The starting design is an antibody Fv that sits against a largely helical face of the toxin ParE from Planctomycetia, with VH lying across the helices and VL beside a short turn between them. All structures and binding outcomes described here come from computational prediction, and none has been measured.

Target sequence: MSKRKPTTVRVHLTERALRDIAQIEQYSIEQFGKATAKRYLSDLEAAIHRLAEHPGLLTQTTDFHPSLHFYRSGRHVLVCDRQADGIVILTLLHATMDIPERLSELEPTLRAETELLNRKLQQAKKSSD

Starting design: VH: QVQLVQSGAEVKKPGASVKVSCKGSGYSYFSPWNHWVRQAPGQRLEWIGEISQLFGLIKYNQKFKGRVTLTVDISASTAYMELSSLRSEDTAVYYCARIPPNTESQIWGQGTLVTVSS VL: DVVMTQSPLSLPVTPGEPASISCRSSQSLLDPDGNSQLNWYLQKPGQSPQLLIYGGSNRASGVPDRFSGSGSGTDFTLKISRVEAEDVGVYYCMQDVNIVDTFGQGTKVEIK

The predicted pose of the binder on its target:
């Protein structure tokens, strides 16, 4: 009985998402130590891997930021842009904050950051051609 | 299977720099931390630092402060370690290692001998 | 840095006999959940290191059950219930509780 490889979509993180993860790591190290921080980040990586294999796990809200998709990992919510061929992780927000209010403040900036990332990805693809 | 293939042996003069590459295959885009460890002749293993390829997070052994730079090229599934201001005591075999998600096994590269001699 | 001290540093063995290696840390390796962040590695002659035990007592994938780890906090033991010829090499304990990972001096296991 053969097993086929899983089909995954591309996942990219914006510079903001990477900064958010670095802040989460630093906080976790300060509060709980390196081993706990590594376990938390490993869980976050596993969540991203699950999203790459099963992008349907992303959820939407019908009335608030309808272009954004969400997935909770531990104490954080991944805020994503679901694209035709992949997922862009835009930011990570702590699950206890007022996420709708925070996103209203961030949305124009997140849109600009997504466009910048898409431009960089197109430049990398053109160079490899 | 995930495999790690390191760049070939290097001979350098004191004061030079060396950049060792570590290329992975398989599902390496989501691979966990990439660690760098060295072993001078007849000595114990010595941890240099670690980098998360996905997150770009970096930790260094302060012994190498200012001389080591870890980077990743996610699109090439390749991690790099650059050591500058080389000294004769930097002569060692340099290893990279990766820990895939959801397993308790590690994958190690074959090692790269760096020889620093005048 | 956390100092890791192994004993013995050299361990000649006869195949089929047990072997025991001790590792001590200069500070507790307990994480907040009470698990010990202590790992054991084997480096066979001419090879890269390979993980044997993680978290004090858990065997890594593919490691035979003749290898076992025990201990907690600051004192740890690796046991090989019946040494085989393929077990020769240098055994290292390693801690990953703090930012900088550190290894013990190594224990060279060889057939006498």
């Amino acid at each position: 009985m053969s097993k086929r490889k899983p089909t995954t979509v591309r996942v990219h993180l914006t510079e903001r998402a990477l900064r958010d993860i670095a802040q989460i790591e630093q906080y976790s190290i300060e509060q709980f130590g390196k081993a706990t921080a590594k376990r938390y980040l490993s869980d976050l990586e596993a969540a991203i891997h699950r999203l790459a294999e099963h992008p349907g796990l992303l959820t939407q809200t019908t009335d608030f930021h309808p272009s954004l998709h969400f997935y909770r990992s531990g104490r954080h919510v991944l805020v994503c842009d679901r694209q035709a061929d992949g997922i862009v992780i835009l930011t990570l927000l702590h699950a206890t904050m007022d996420i709708p209010e925070r996103l209203s403040e961030l949305e124009p900036t997140l849109r600009a950051e997504t466009e910048l990332l898409n431009r960089k990805l197109q430049q990398a693809k053109k160079s490899s051609d | 299977q995930v495999q790690l293939v390191q760049s070939g042996a290097e001979v350098k003069k004191p004061g030079a720099s060396v950049k060792v590459s570590c290329k992975g295959s398989g599902y390496s885009y989501f691979s966990p931390w990439n660690h760098w460890v060295r072993q001078a002749p007849g000595q114990r293993l010595e941890w240099i630092g670690e980098i998360s390829q996905l997150f770009g997070l970096i930790k260094y052994n302060q012994k190498f402060k200012g001389r080591v730079t870890l980077t990743v090229d996610i699109s090439a599934s390749t991690a790099y370690m650059e050591l500058s201001s080389l000294r004769s005591e930097d002569t060692a075999v340099y290893y990279c290692a990766r820990i895939p998600p959801n397993t308790e096994s590690q994958i190690w590269g074959q090692g790269t001998l760096v020889t620093v001699s005048s | 840095d956390v100092v890791m001290t192994q004993s013995p540093l050299s361990l000649p063995v006869t195949p089929g006999e047990p072997a025991s290696i001790s590792c001590r840390s200069s500070q507790s390796l307990l994480d907040p959940d009470g698990n010990s962040q202590l790992n054991w590695y084997l480096q066979k002659p001419g090879q890269s290191p390979q993980l044997l035990i993680y978290g004090g007592s858990n065997r890594a994938s593919g490691v035979p059950d003749r290898f076992s780890g025990s201990g907690s906090g600051t004192d740890f033991t690796l046991k090989i219930s019946r040494v085989e010829a393929e077990d020769v090499g240098v055994y290292y304990c390693m801690q990953d509780v703090n930012i900088v990972d550190t290894f013990g001096q190594g224990t060279k296991v060889e057939i006498k």

Numbering is sequential along each chain. Binder residues are marked VH or VL, and unmarked residues belong to the target. In CDR-H2, VH Leu54 and VH Phe55 together cover a hydrophobic patch formed by Leu13, Ile21, Leu41, Leu44 and Ile48, with Glu45 alongside. Salt bridges join VH Lys59 to Glu25, VH Glu50 to Lys34 and Lys38, and VL Asp101 to Lys34.

The first variant combines VL Q37R, V97S and I99V. VL Gln37 rests on Ala35, VL Val97 grazes Lys34 and Ala35, and VL Ile99 lies against Ile29 while its backbone hydrogen-bonds to Lys34. Modelled with the target, this variant is seemingly a weaker binder, so the starting design remains the current lead. No reliable pose emerges, though an arginine near this lysine-bearing stretch and reduced hydrophobic contact are both plausible costs.

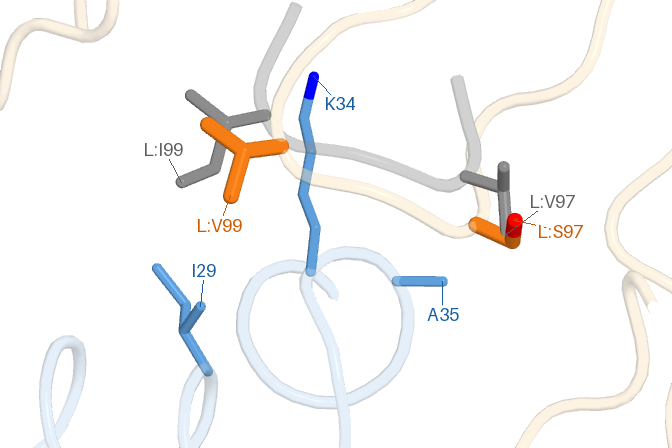
VL I99V and V97S near target Ile29, Lys34 and Ala35, with old side chains gray, new ones orange and target residues blue. Each close-up shows one of several predicted models, with close polar atoms joined by dashes; the text goes by what most predictions agree on, which may be fewer bonds.

VH P32N replaces a CDR-H1 proline that only brushes Glu45. It leaves the predicted hold on the target tighter, and the variant becomes the current lead. The asparagine is just as marginal against Glu45, while VH Pro101 now settles on Ser42. The local contacts do not explain the gain, but removing the proline may let the loop relax.

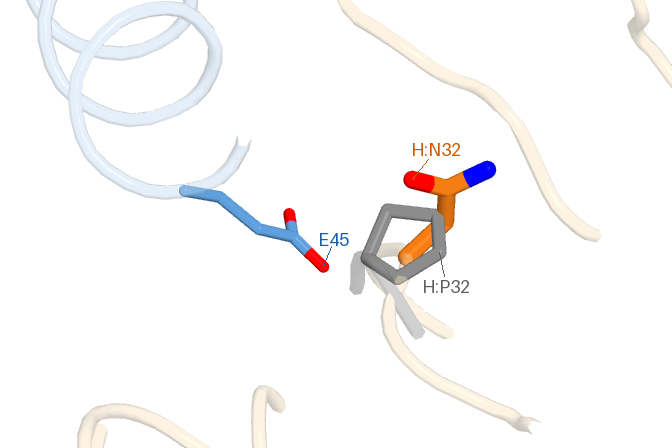
VH P32N beside target Glu45.

VH S31N, W33K and F55V come together. VH Ser31 hydrogen-bonds to Glu45, VH Trp33 lies along Lys38, and VH Phe55 covers Ile21, Leu41, Leu44 and Glu45. In the model, the combination appears to impair binding severely, and it is dropped. The complex cannot be placed with confidence. Losing two aromatic rings and putting a lysine beside Lys38 are likely penalties, although their effects cannot be separated.

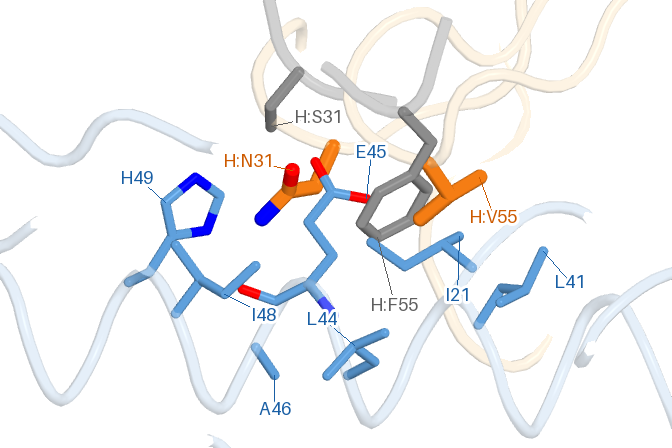
VH F55V and S31N, overlaid on the current lead's pose, with target Ile21, Leu41, Leu44 and Glu45.

VH L54I alters a CDR-H2 leucine that leans on Glu45. The modelled variant seems to bind more weakly, and the leucine stays. Isoleucine still meets Glu45, so the contacts offer no explanation. Branching closer to the backbone may suit this loop less well.

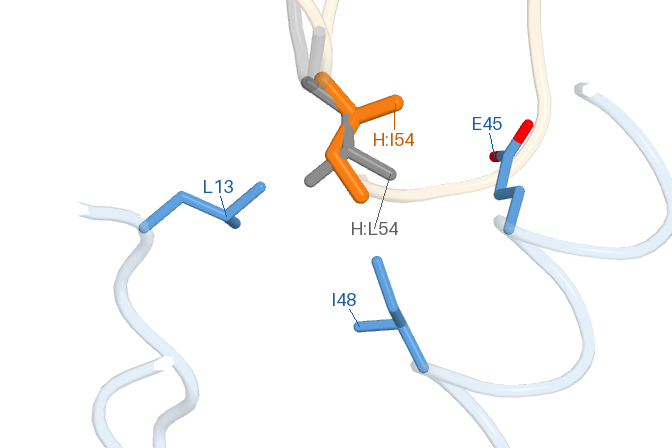
VH L54I with target Leu13, Glu45 and Ile48.

VH S31Q, N32S and W33T change consecutive CDR-H1 residues that respectively hydrogen-bond to Glu45, graze it and rest on Lys38. The predicted hold is far looser, and the current lead stands. There is no trustworthy pose to inspect. Threonine probably cannot cover the aliphatic stem of Lys38 as an indole does, but both variants lacking VH Trp33 also change VH Ser31, so either position could matter.

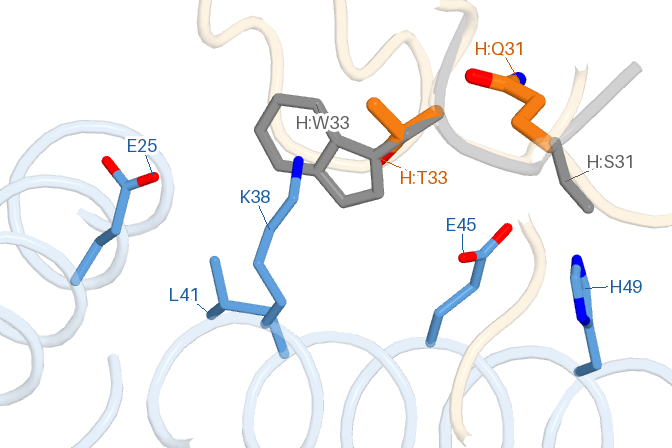
VH W33T and S31Q, overlaid on the current lead's pose, with target Lys38, Leu41 and Glu45.

VH K59R exchanges the lysine paired with Glu25 for another basic residue. As modelled, it appears to impair binding and is not kept. Arginine retains the salt bridge, and VL Asp31 gains one with Arg39, so the contacts do not account for the loss. The bulkier guanidinium group may simply fit less comfortably.

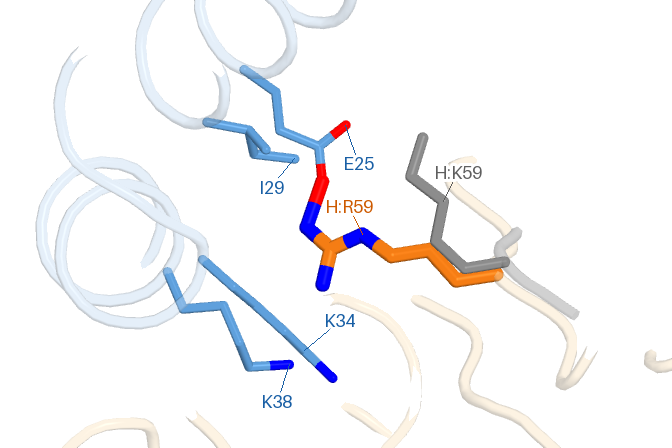
VH K59R with target Glu25, Ile29, Lys34 and Lys38.

VH P100E is combined with VL S36Q and V97F. Neither VH Pro100 nor VL Ser36 touches the target consistently, and VL Val97 only skims Gly33 and Lys34. The modelled variant is seemingly a stronger binder, and all three substitutions pass into the current lead. VL Phe97 lies on Gly33 and makes a main-chain hydrogen bond with the backbone of Lys34, while VL Asp31 gains a hydrogen bond to Thr36. VL Gln36 makes no steady contact, and like charges approach each other, VH Glu100 near Glu45 and VH Glu50 near Glu25. A flat ring suits the exposed backbone of a glycine and may outweigh that repulsion, but no single substitution can be credited.

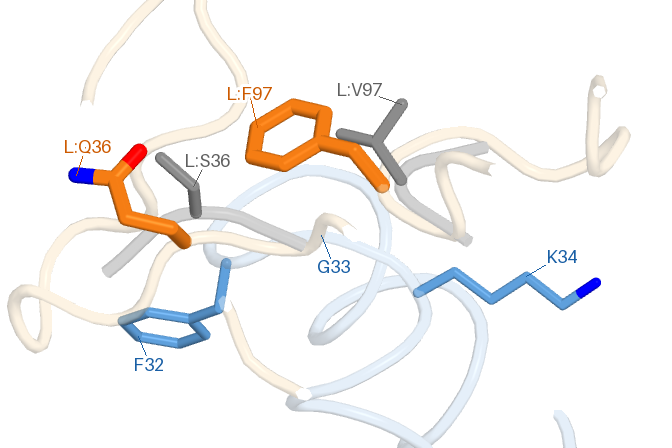
VL V97F and S36Q near target Phe32, Gly33 and Lys34.

VH F30D and F55P accompany VL D96R. VH Phe30 rests on His49, VH Phe55 occupies the hydrophobic patch, and VL Asp96 shares a backbone hydrogen bond with Ala35. Together the substitutions leave the computed hold much looser, and none is retained. With no dependable pose, I can only infer that removing aromatic surface, constraining CDR-H2 and reversing a charge near Lys34 could each contribute.

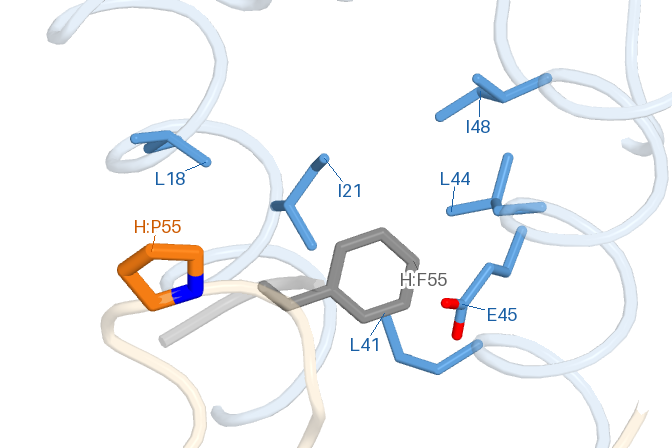
VH F55P with target Leu18, Ile21, Leu41, Leu44, Glu45 and Ile48.

VH L57P replaces a leucine lying against Ala22 and Glu25. In the prediction it appears to impair binding greatly, so the leucine is retained. The binder finds no well-defined position. Proline lacks both leucine's reach and a backbone NH, and it may distort the loop that presents VH Phe55.

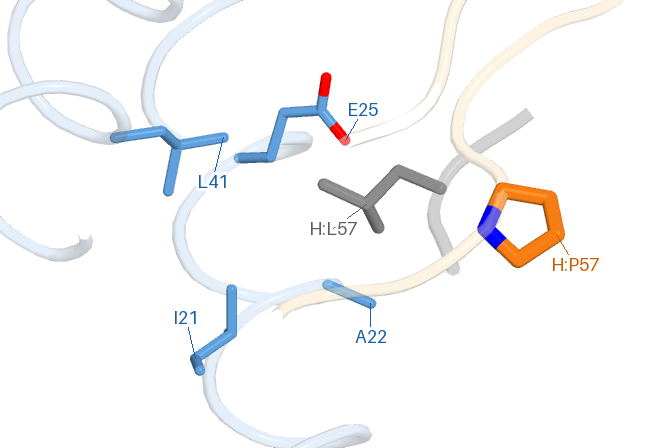
VH L57P with target Ile21, Ala22, Glu25 and Leu41.

VL F97Y adds a hydroxyl to the residue that covers Gly33 and bonds to the Lys34 backbone. The modelled variant seems no different as a binder, and phenylalanine stays. Tyrosine makes the same contacts, suggesting that the hydroxyl is tolerated but finds nothing useful to do.

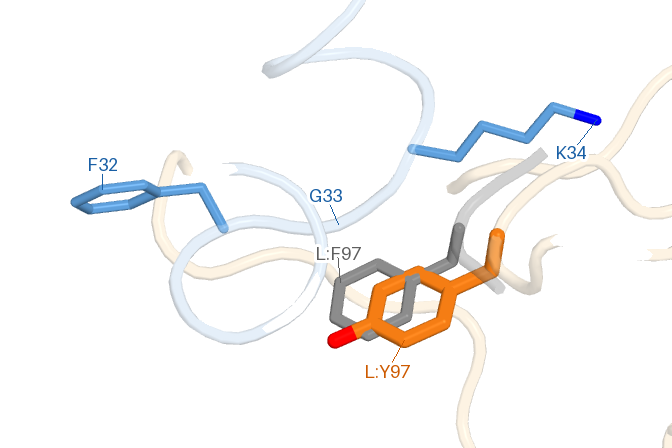
VL F97Y beside target Phe32, Gly33 and Lys34.

VH S52L enlarges a CDR-H2 serine that has no persistent target contact. It leaves the predicted hold far tighter, and this variant becomes the current lead. VH Leu52 sits against Leu41, VH Leu54 reaches Leu13, and new hydrogen bonds join VH Asn32 to Ser42 and VH Trp33 to the Lys38 backbone. VH Glu50 loses both its close approach to Glu25 and its salt bridge with Lys34, and VH His35 loses a hydrogen bond to Lys38. The leucine probably fills a gap beside the hydrophobic patch and helps seat the neighbouring loop.

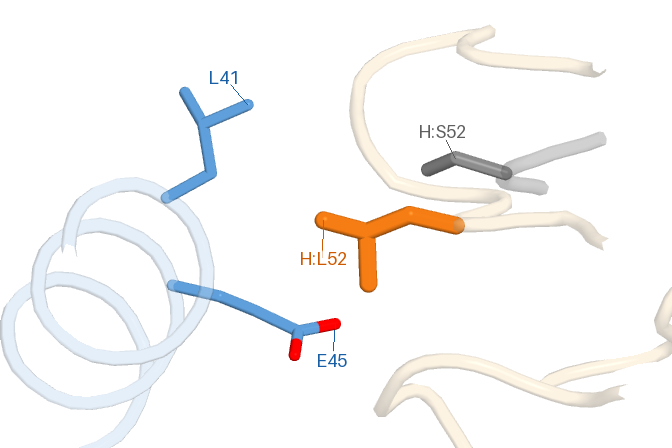
VH S52L with target Leu41 and Glu45.

VH L52V and F55L are tried with VL D96Q. VH Leu52 contacts Leu41, VH Phe55 spans the whole patch, and VL Asp96 now just brushes Lys34. The modelled combination appears to impair binding sharply and is set aside. VH Val52 merely grazes Glu45, VH Leu55 no longer reaches Leu13, Leu44 or Ile48, and VL Gln96 remains peripheral. The hydrogen bonds from VH Asn32 and VH Trp33 also disappear. Smaller side chains likely underfill the patch, and gains elsewhere, including the restored salt bridge from VH Glu50 to Lys34, seem not to compensate.

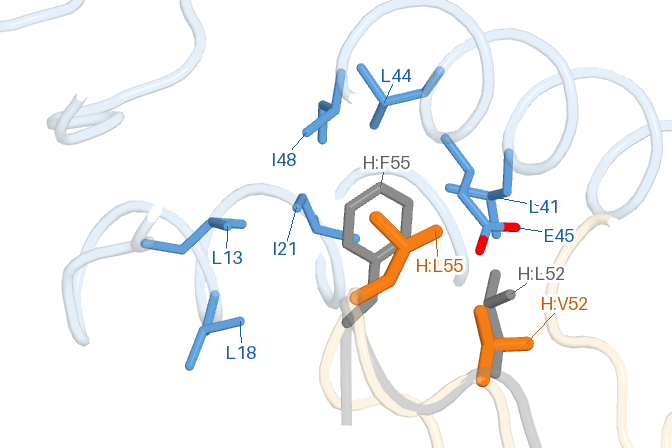
VH F55L and L52V with target Leu13, Ile21, Leu41, Leu44, Glu45 and Ile48.

VH N32K replaces the asparagine that hydrogen-bonds to Ser42. In the computed complex this is seemingly a weaker binder, and asparagine stays. The lysine only skims Ser42 and Glu45, and VH Trp33 comes off Leu41, although VH Leu52 picks up Glu45. A short, neutral amide probably suits this spacing better than a long, flexible cation.

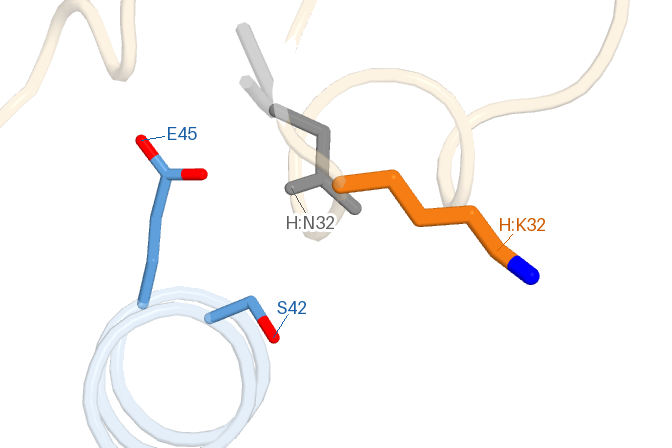
VH N32K with target Ser42 and Glu45.

VH K59H and E100Q are combined with VL N98Y. VH Lys59 pairs with Glu25, VH Glu100 lightly touches Ser42, and VL Asn98 makes a backbone hydrogen bond to Lys34. The predicted hold stays about as it was, so the current lead is unchanged. VH His59 hydrogen-bonds to Glu25, VH Gln100 rests on Arg39, and VL Tyr98 only grazes Lys34. VH Glu50 regains Lys34 and VH His35 regains Lys38, while VL Asp33 leaves Phe32, so gains and losses may cancel.

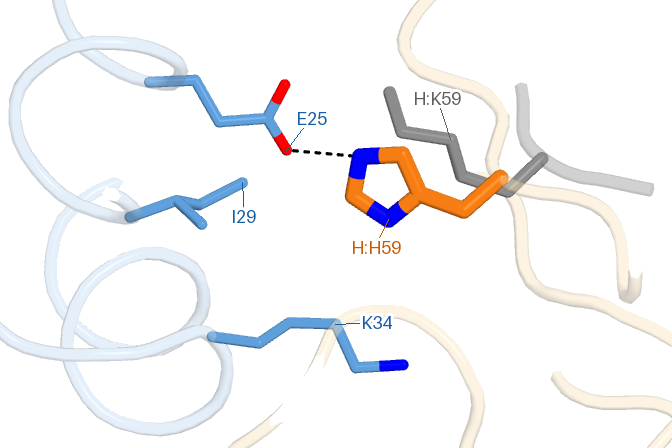
VH K59H with target Glu25, Ile29 and Lys34.

The best design overall carries VH P32N, S52L and P100E with VL S36Q and V97F. It is predicted to bind far better than the start, through a confidently modelled interface.

Final design: VH: QVQLVQSGAEVKKPGASVKVSCKGSGYSYFSNWNHWVRQAPGQRLEWIGEILQLFGLIKYNQKFKGRVTLTVDISASTAYMELSSLRSEDTAVYYCARIEPNTESQIWGQGTLVTVSS VL: DVVMTQSPLSLPVTPGEPASISCRSSQSLLDPDGNQQLNWYLQKPGQSPQLLIYGGSNRASGVPDRFSGSGSGTDFTLKISRVEAEDVGVYYCMQDFNIVDTFGQGTKVEIK

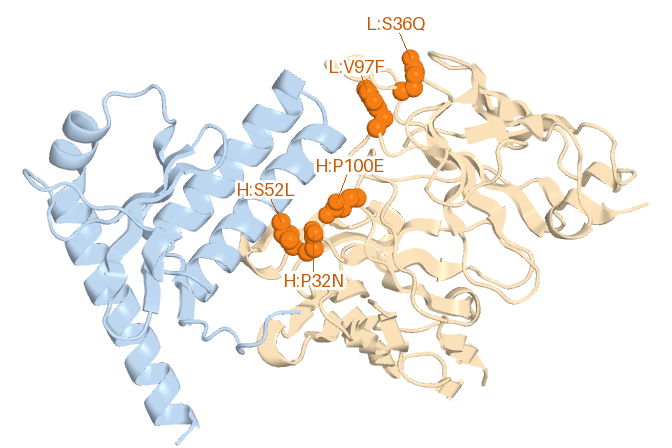
The whole final complex, with the target pale blue, the binder pale orange and side chains that differ from the start as orange spheres.

Against this target, the predictions favor a well-filled hydrophobic CDR-H2 over the patch around Leu41, with leucines at VH 52, 54 and 57 and phenylalanine at VH 55. In CDR-H1 they favor short polar residues at VH 31 and 32 to bond with Glu45 and Ser42, and tryptophan at VH 33 along Lys38, although VH 31, 33 and 55 change only in combinations. Complementary charges surround this core, with VH Lys59 facing Glu25, VH Glu50 facing Lys38 and VL Asp101 facing Lys34. CDR-L3 adds backbone hydrogen bonds to Lys34 and accepts phenylalanine or tyrosine at VL 97. The predictions argue against proline at VH 32 or 57, lysine at VH 32 and smaller side chains over the patch, and even against the conservative choices of isoleucine at VH 54 and arginine at VH 59.